The starting design was a 64-residue minibinder that placed two helices and a strand against prefoldin subunit 6 (KE2 family) from Ceraceosorus.

Target: MSKAAAAAAAASASTASSSSHMQQLERSLQKSSVEFQNLQAELEKAVDTRQTLAGQLNENESVLKEFDALPNKGAGAKVYKAMGPVLLQQDPAEAKSNVQKRIDFIQGDIRRAEMLLKELSEKGEKKKEELVRLQSQLQAAATGGPGEGADVEADGAGGI

Starting binder: SNEAKAIIKRILIRRLKRMLKRLEKAGSEEEKERLEREIRQLLEIMFILFEDDDGDDILVILIQ

Folding the sequences together gives this model.
């Protein structure tokens, strides 16, 4: 049995093990990157939803102020609802009540959207930290060899 | 832009209010028919411009 054949086998086994570790890190990085992108998309959607709800709240609060500014508790006021090319006369007291109910509903939706934004932000920060860690591990494996920490900069935050 | 849409919506609602007040004070059937036609046209324009709003009702409040 030649020493060269034994040395070649040992080198091949070491190279295969290092390559498998790097492939595992690459798959983990890809998976976490996709998950982060999905979180960012969900976050953007939640921000848009909250902003839309805030605009709807502002519009409805303006309408409610208009009702509150009516003289004589709204005596003689007429309320119309636009439905395409048609105007439907509405009872003022019922229309005001419906606006208040809509305001209450929108306020609840805003609170739920704010809770979702907080949750997604927290998940996004955790995933971002994971991505930075995985990227550092992959770079260390590529330059410093397996099992030894290359000099890894802790400044990878925001590198994504 | 959404800000521009909100401004335009407010302007069109004010115009609609004015036309409805004129309709209430119209003295002739010819003037009433003209105003009704103009109001319908304005409502159709508003529907097209704000069609993608999430079903928000447009309310018009007139003070007598």

The binder's strand paired with a target strand, with backbone hydrogen bonds from Ile58, Val60 and Leu62 to target Ala82, Tyr80 and Lys78. Its helices covered target Gly84, Pro85 and Leu87 and made salt bridges to target Glu59, Glu66 and Lys78. All structures here are predictions, and each verdict on binding was computed from them, not measured. Each design mutated the baseline, meaning the best binder so far.

The first design carried K5R and Q64N. Lys5, in the first helix, had no lasting contact with the target, while the terminal Gln64 rested on target Gly76. The pair was predicted to be harmless but brought no gain, so the baseline stayed. The shorter Asn64 only grazed target Gly76, and binder Asp57 gained a salt bridge to target Arg102.

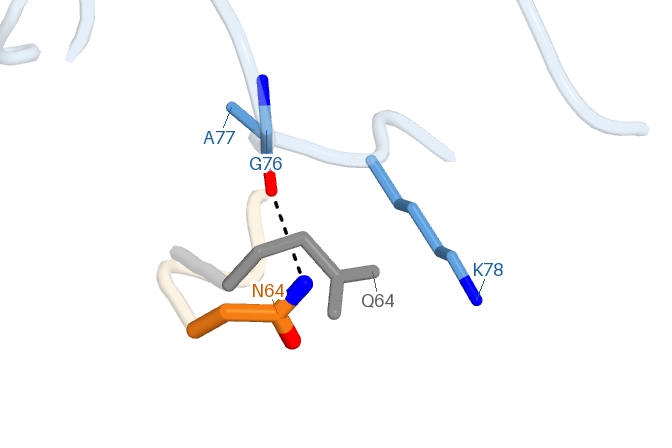
Q64N near target Gly76, Ala77 and Lys78, with the old side chain gray, the new one orange and target residues blue. The close-ups each come from a single predicted structure, whose polar contacts are dashed; the text follows the consensus of the predictions, so the two can differ.

K17G and I58R replaced a helical lysine paired with target Glu66 and a strand isoleucine lying against target Ala82. This design scored far below the baseline and could not be placed reliably on the target. Glycine may have loosened the helix, or arginine may have suited the nonpolar contact poorly.

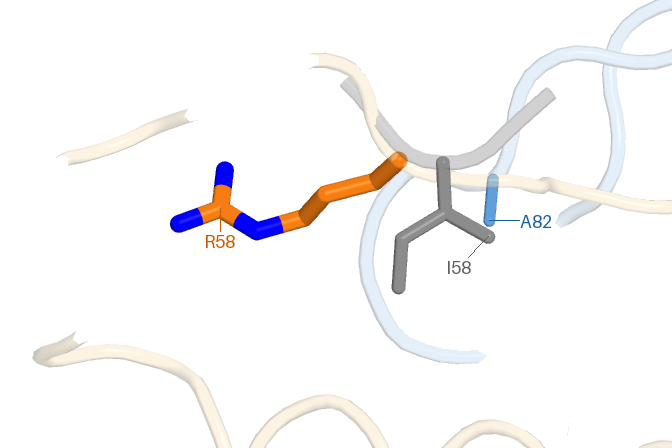
I58R beside target Ala82, overlaid on the baseline pose.

Next came L49K and D57E. Leu49, in the second helix, made no consistent target contact, whereas Asp57, in the loop before the strand, formed a salt bridge with target Lys81. The predicted effect was strongly negative, with no clear binding mode. Since D57E preserved the charge, a plausible cause is that Lys49 disturbed the binder's own packing.

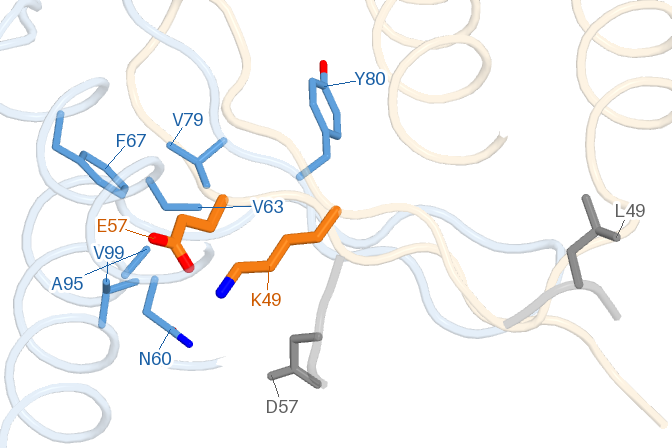
D57E and L49K overlaid on the baseline pose, with target Asn60, Val63, Phe67 and Tyr80.

L43Y and L62W enlarged two leucines: Leu43, in the second helix, touched target Pro85 and Leu87, and Leu62 leaned on target Tyr80. The combination was computed to be highly unfavorable. No dependable complex emerged, perhaps because one or both rings were too bulky.

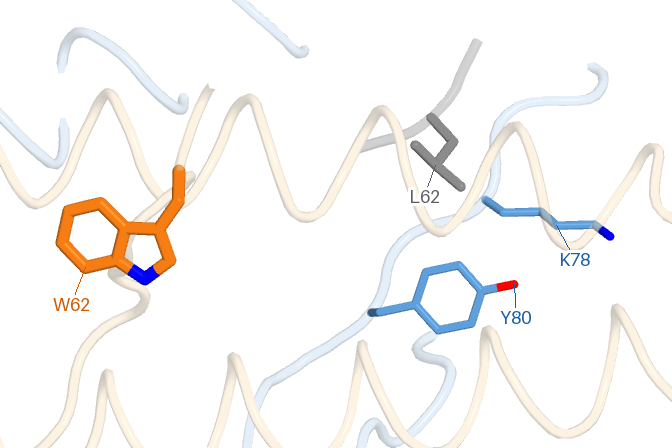
L62W with target Lys78 and Tyr80, overlaid on the baseline pose.

K9N was combined with V60I. Lys9 reached from the first helix to target Glu59, and Val60 shared a backbone hydrogen bond with target Tyr80. The modelled interaction became much weaker, and the binder's position uncertain. Neutral asparagine cannot form the salt bridge that lysine made, which may explain the loss, although this design alone could not separate the mutations.

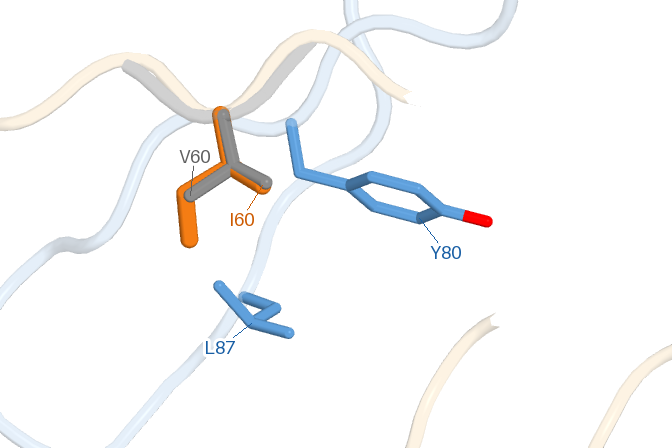
V60I with target Tyr80 and Leu87.

V60I then appeared with D56S. In the binder's loop, Asp56 paired with target Arg102 but also sat near the like charge of target Glu59. The design scored above the baseline and replaced it, carrying both mutations forward. Ser56 hydrogen-bonded to target Glu59, and Ile60 kept the strand pairing. Binder Gly55 gained a backbone hydrogen bond to target Asn60, and binder Leu59 reached target Phe67. Exchanging repulsion for a hydrogen bond probably helped. The tolerance of Ile60 here also pointed to K9N as the earlier liability.

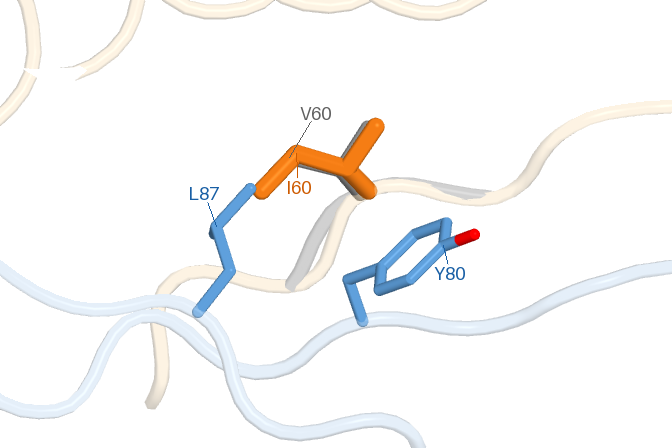
V60I beside target Tyr80 and Leu87.

A6V and F47L altered one position in each helix. Ala6 lay at the edge of contact with target Glu59, and Phe47 covered target Gly84. Together they were predicted to be very harmful, and no reliable arrangement was found. Glycine leaves the backbone exposed, a surface that a flat ring may cover better than leucine, though Val6 could also have contributed.

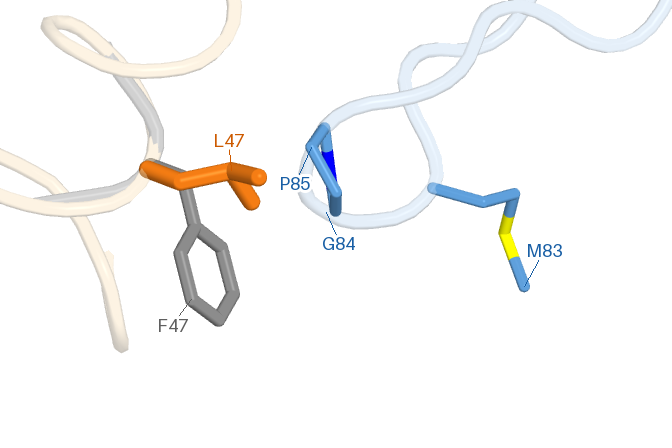
F47L overlaid on the baseline pose, near target Met83, Gly84 and Pro85.

The next design joined L59P to Q64N. Leu59, in the strand, contacted target Phe67 and Lys81, and Gln64 contacted target Gly76. The result scored far below the baseline. The binder shifted, bringing Pro59 to target Ala82 and Asn64 to target Leu70, and binder Gly55 lost its bond to target Asn60. Q64N had seemed harmless before, so proline, which lacks an amide hydrogen and fits strands poorly, was the likelier cause.

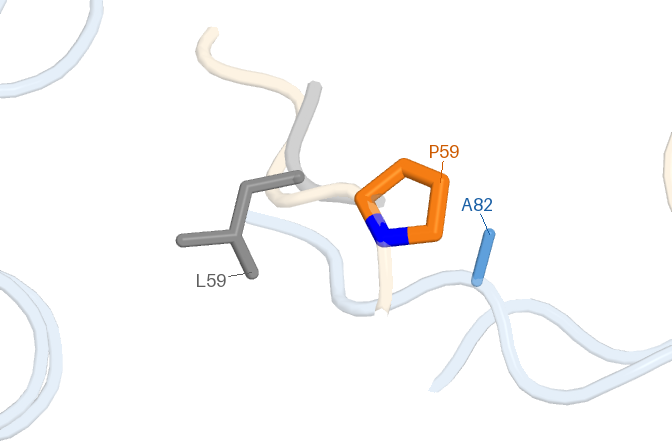
L59P at target Ala82, with the old binder overlaid on the new pose.

L59E and I60Y changed the same leucine and its neighbor, whose backbone paired with target Tyr80. The predicted effect was negative. The strand slipped by one residue: Glu59 now paired with target Ala82 and Ile61 with target Tyr80, while Tyr60 lay against target Lys81, Ala95 and Val99. The slip may have kept glutamate out of a largely nonpolar site while letting tyrosine in.

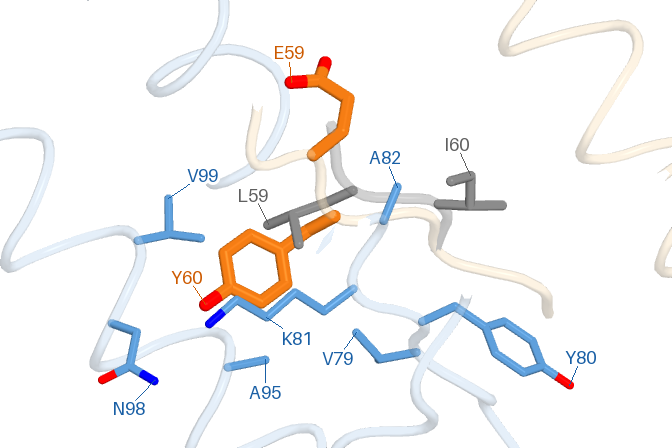
L59E and I60Y with target Tyr80, Lys81, Ala82, Ala95 and Val99, the old binder overlaid on the new pose.

A6K and G55Y added bulk where Ala6 had brushed target Glu59 and the Gly55 backbone had bonded to target Asn60. This was computed to be strongly unfavorable. Yet Lys6 pressed against target Glu59, and Tyr55 kept the backbone bond, touched target Leu53, Gln56, Phe105 and Ile106, and hydrogen-bonded to target Asp109. Although binder Ile63 lost touch with target Pro71, the contacts do not explain so large a decline. The loop may have needed glycine's flexibility.

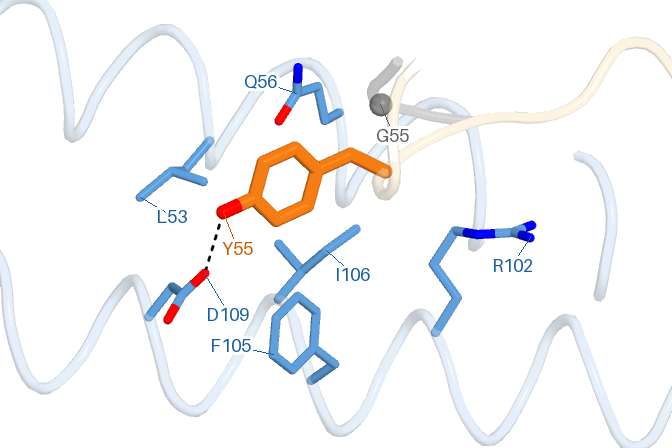
G55Y among target Leu53, Gln56, Phe105, Ile106 and Asp109.

L43Y was next paired with I61A. Leu43 sat on target Pro85, Val86 and Leu87, while Ile61 projected from the strand toward target Glu66, Phe67, Leu70 and Val79. The modelled interaction weakened sharply, leaving no trustworthy placement. Alanine would leave that mostly hydrophobic site underfilled, but Tyr43, now present in two poorly scoring designs, was also suspect.

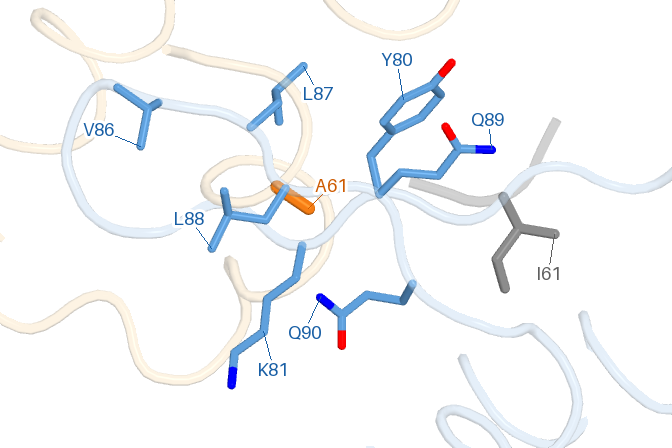
I61A overlaid on the baseline pose, with target Tyr80, Lys81 and Val86 through Gln90.

L16G and L62F followed. Leu16, in the first helix, had no persistent target partner, and Leu62 lay against target Tyr80. The design scored far below the baseline, and its docking was unresolved. Glycine could have destabilized the helix, harming the interface indirectly.

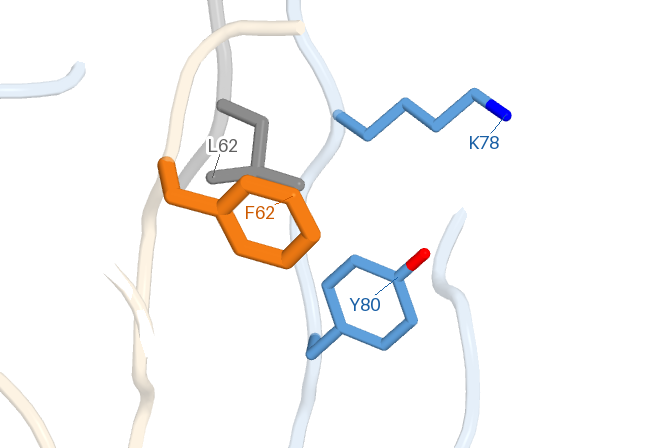
L62F with target Lys78 and Tyr80.

L62F was then combined with D57E, which lengthened the acidic side chain paired with target Lys81. The pair was predicted to be harmful. Phe62 retained the leucine's contacts, and Glu57 made salt bridges to both target Lys81 and Arg102, so the contacts offer no clear explanation. The milder decline did suggest that L49K and L16G had contributed to the larger ones seen earlier.

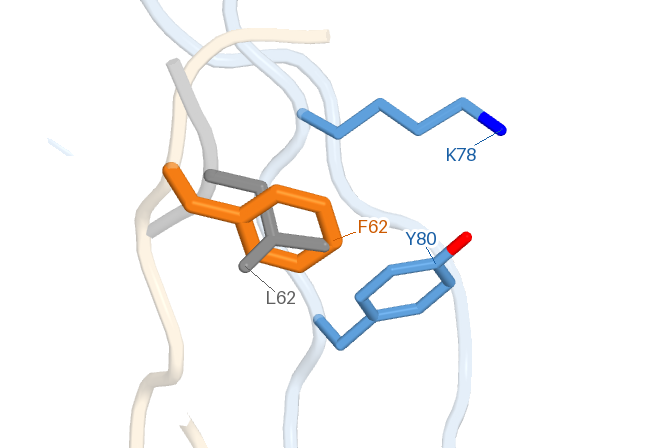
L62F beside target Lys78 and Tyr80.

L20I and L59F exchanged two more leucines. Leu20, in the first helix, touched target Leu87, and Leu59 touched target Phe67 and Lys81. The predicted effect was positive, and both mutations entered the baseline. Ile20 kept its partner, while Phe59 added target Val63, Ala95 and Val99 to the leucine's contacts. Fuller occupation of this pocket between the target's helices probably outweighed the losses, which included the salt bridge from binder Lys17 to target Glu66.

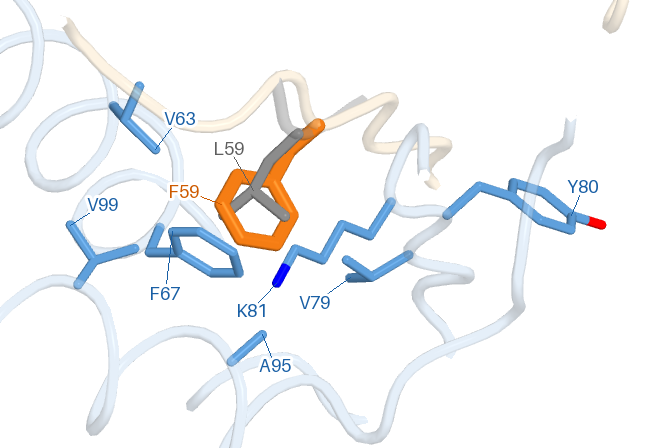
L59F among target Val63, Phe67, Lys81, Ala95 and Val99.

L16Y and F47W introduced larger side chains where Leu16 now skimmed target Leu87 and Phe47 covered target Gly84. The modelled interaction got much weaker. Tyr16 gained nothing, and although Trp47 extended to target Pro85, binder Leu43 lost that contact. Binder Ile20 and Glu24 also parted from target Leu87 and Lys78. Despite some gains elsewhere, the added bulk may have unsettled the helices.

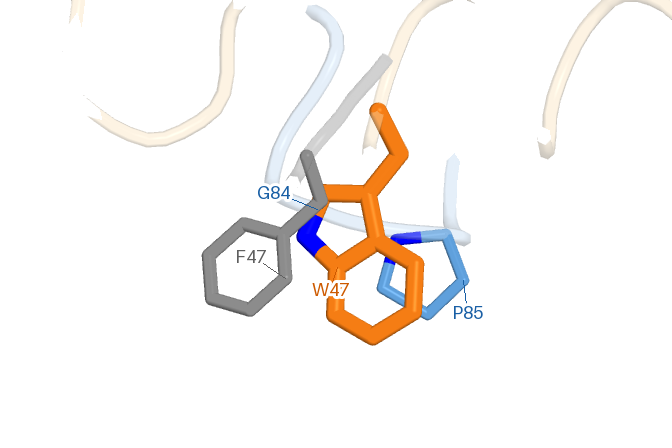
F47W against target Gly84 and Pro85.

S56T and I61Y modified the loop serine next to target Glu59 and Asn60 and the isoleucine among target Glu66, Phe67, Leu70 and Val79. The changes were computed to be very unfavorable, and no well-defined complex resulted. Tyrosine may have been too large for the site, although threonine's extra methyl group could also have crowded the loop.

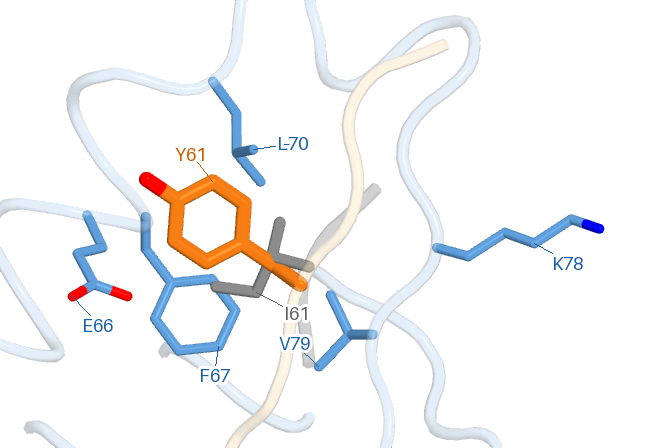
I61Y with target Glu66, Phe67, Leu70 and Val79.

L43V and I63P shortened the leucine on target Pro85, Val86 and Leu87 and replaced the isoleucine just beyond the strand, on target Leu70. This design scored above the baseline and succeeded it. Both new residues kept those contacts. Binder Lys17 regained its salt bridge, binder Ala6 met target Glu59, and binder Ile20 moved from target Leu87 to Tyr80. Valine may have let the helices settle closer, or proline may have steadied the tail.

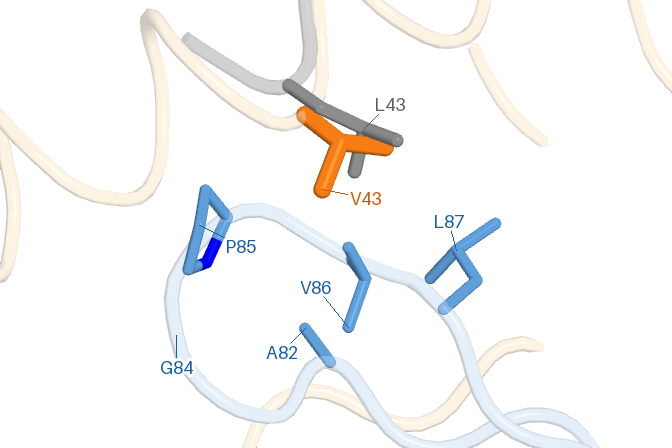
L43V near target Pro85, Val86 and Leu87.

That design was the best overall. With L20I, L43V, D56S, L59F, V60I and I63P, it scored far above the starting binder, and its interface was predicted with confidence.

Final binder: SNEAKAIIKRILIRRLKRMIKRLEKAGSEEEKERLEREIRQLVEIMFILFEDDDGSDIFIILPQ

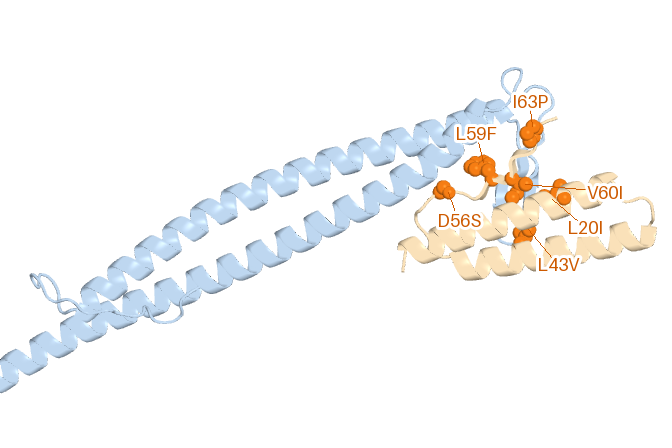
The final complex, with the target pale blue, the binder pale orange and the mutated side chains as orange spheres.

Against this target, the predictions favor a binder whose residues 58, 60 and 62 pair with the backbone of target Ala82, Tyr80 and Lys78. Between them, hydrophobic side chains appear to anchor the strand: phenylalanine at 59, near target Val63, Phe67 and Val99, and isoleucine at 61, near target Leu70 and Val79. On the binder's helices, the models favor a compact aliphatic residue at 43, phenylalanine at 47, and Lys9, Lys17 and Glu24 opposite complementary charges. In the loop, they favor glycine at 55 and a small, neutral hydrogen-bond donor at 56, facing target Glu59.

Because the mutations came in pairs, these preferences remain inferences. The predictions argue against proline or charge at 58 and 59 in the forms tried (Arg58, Pro59 and Glu59), glycine in the first helix, aromatic rings at 43 or 62, and marked size changes at 47 or 61. Extra contacts alone did not ensure stronger predicted binding, and every improvement preserved the original strand pairing.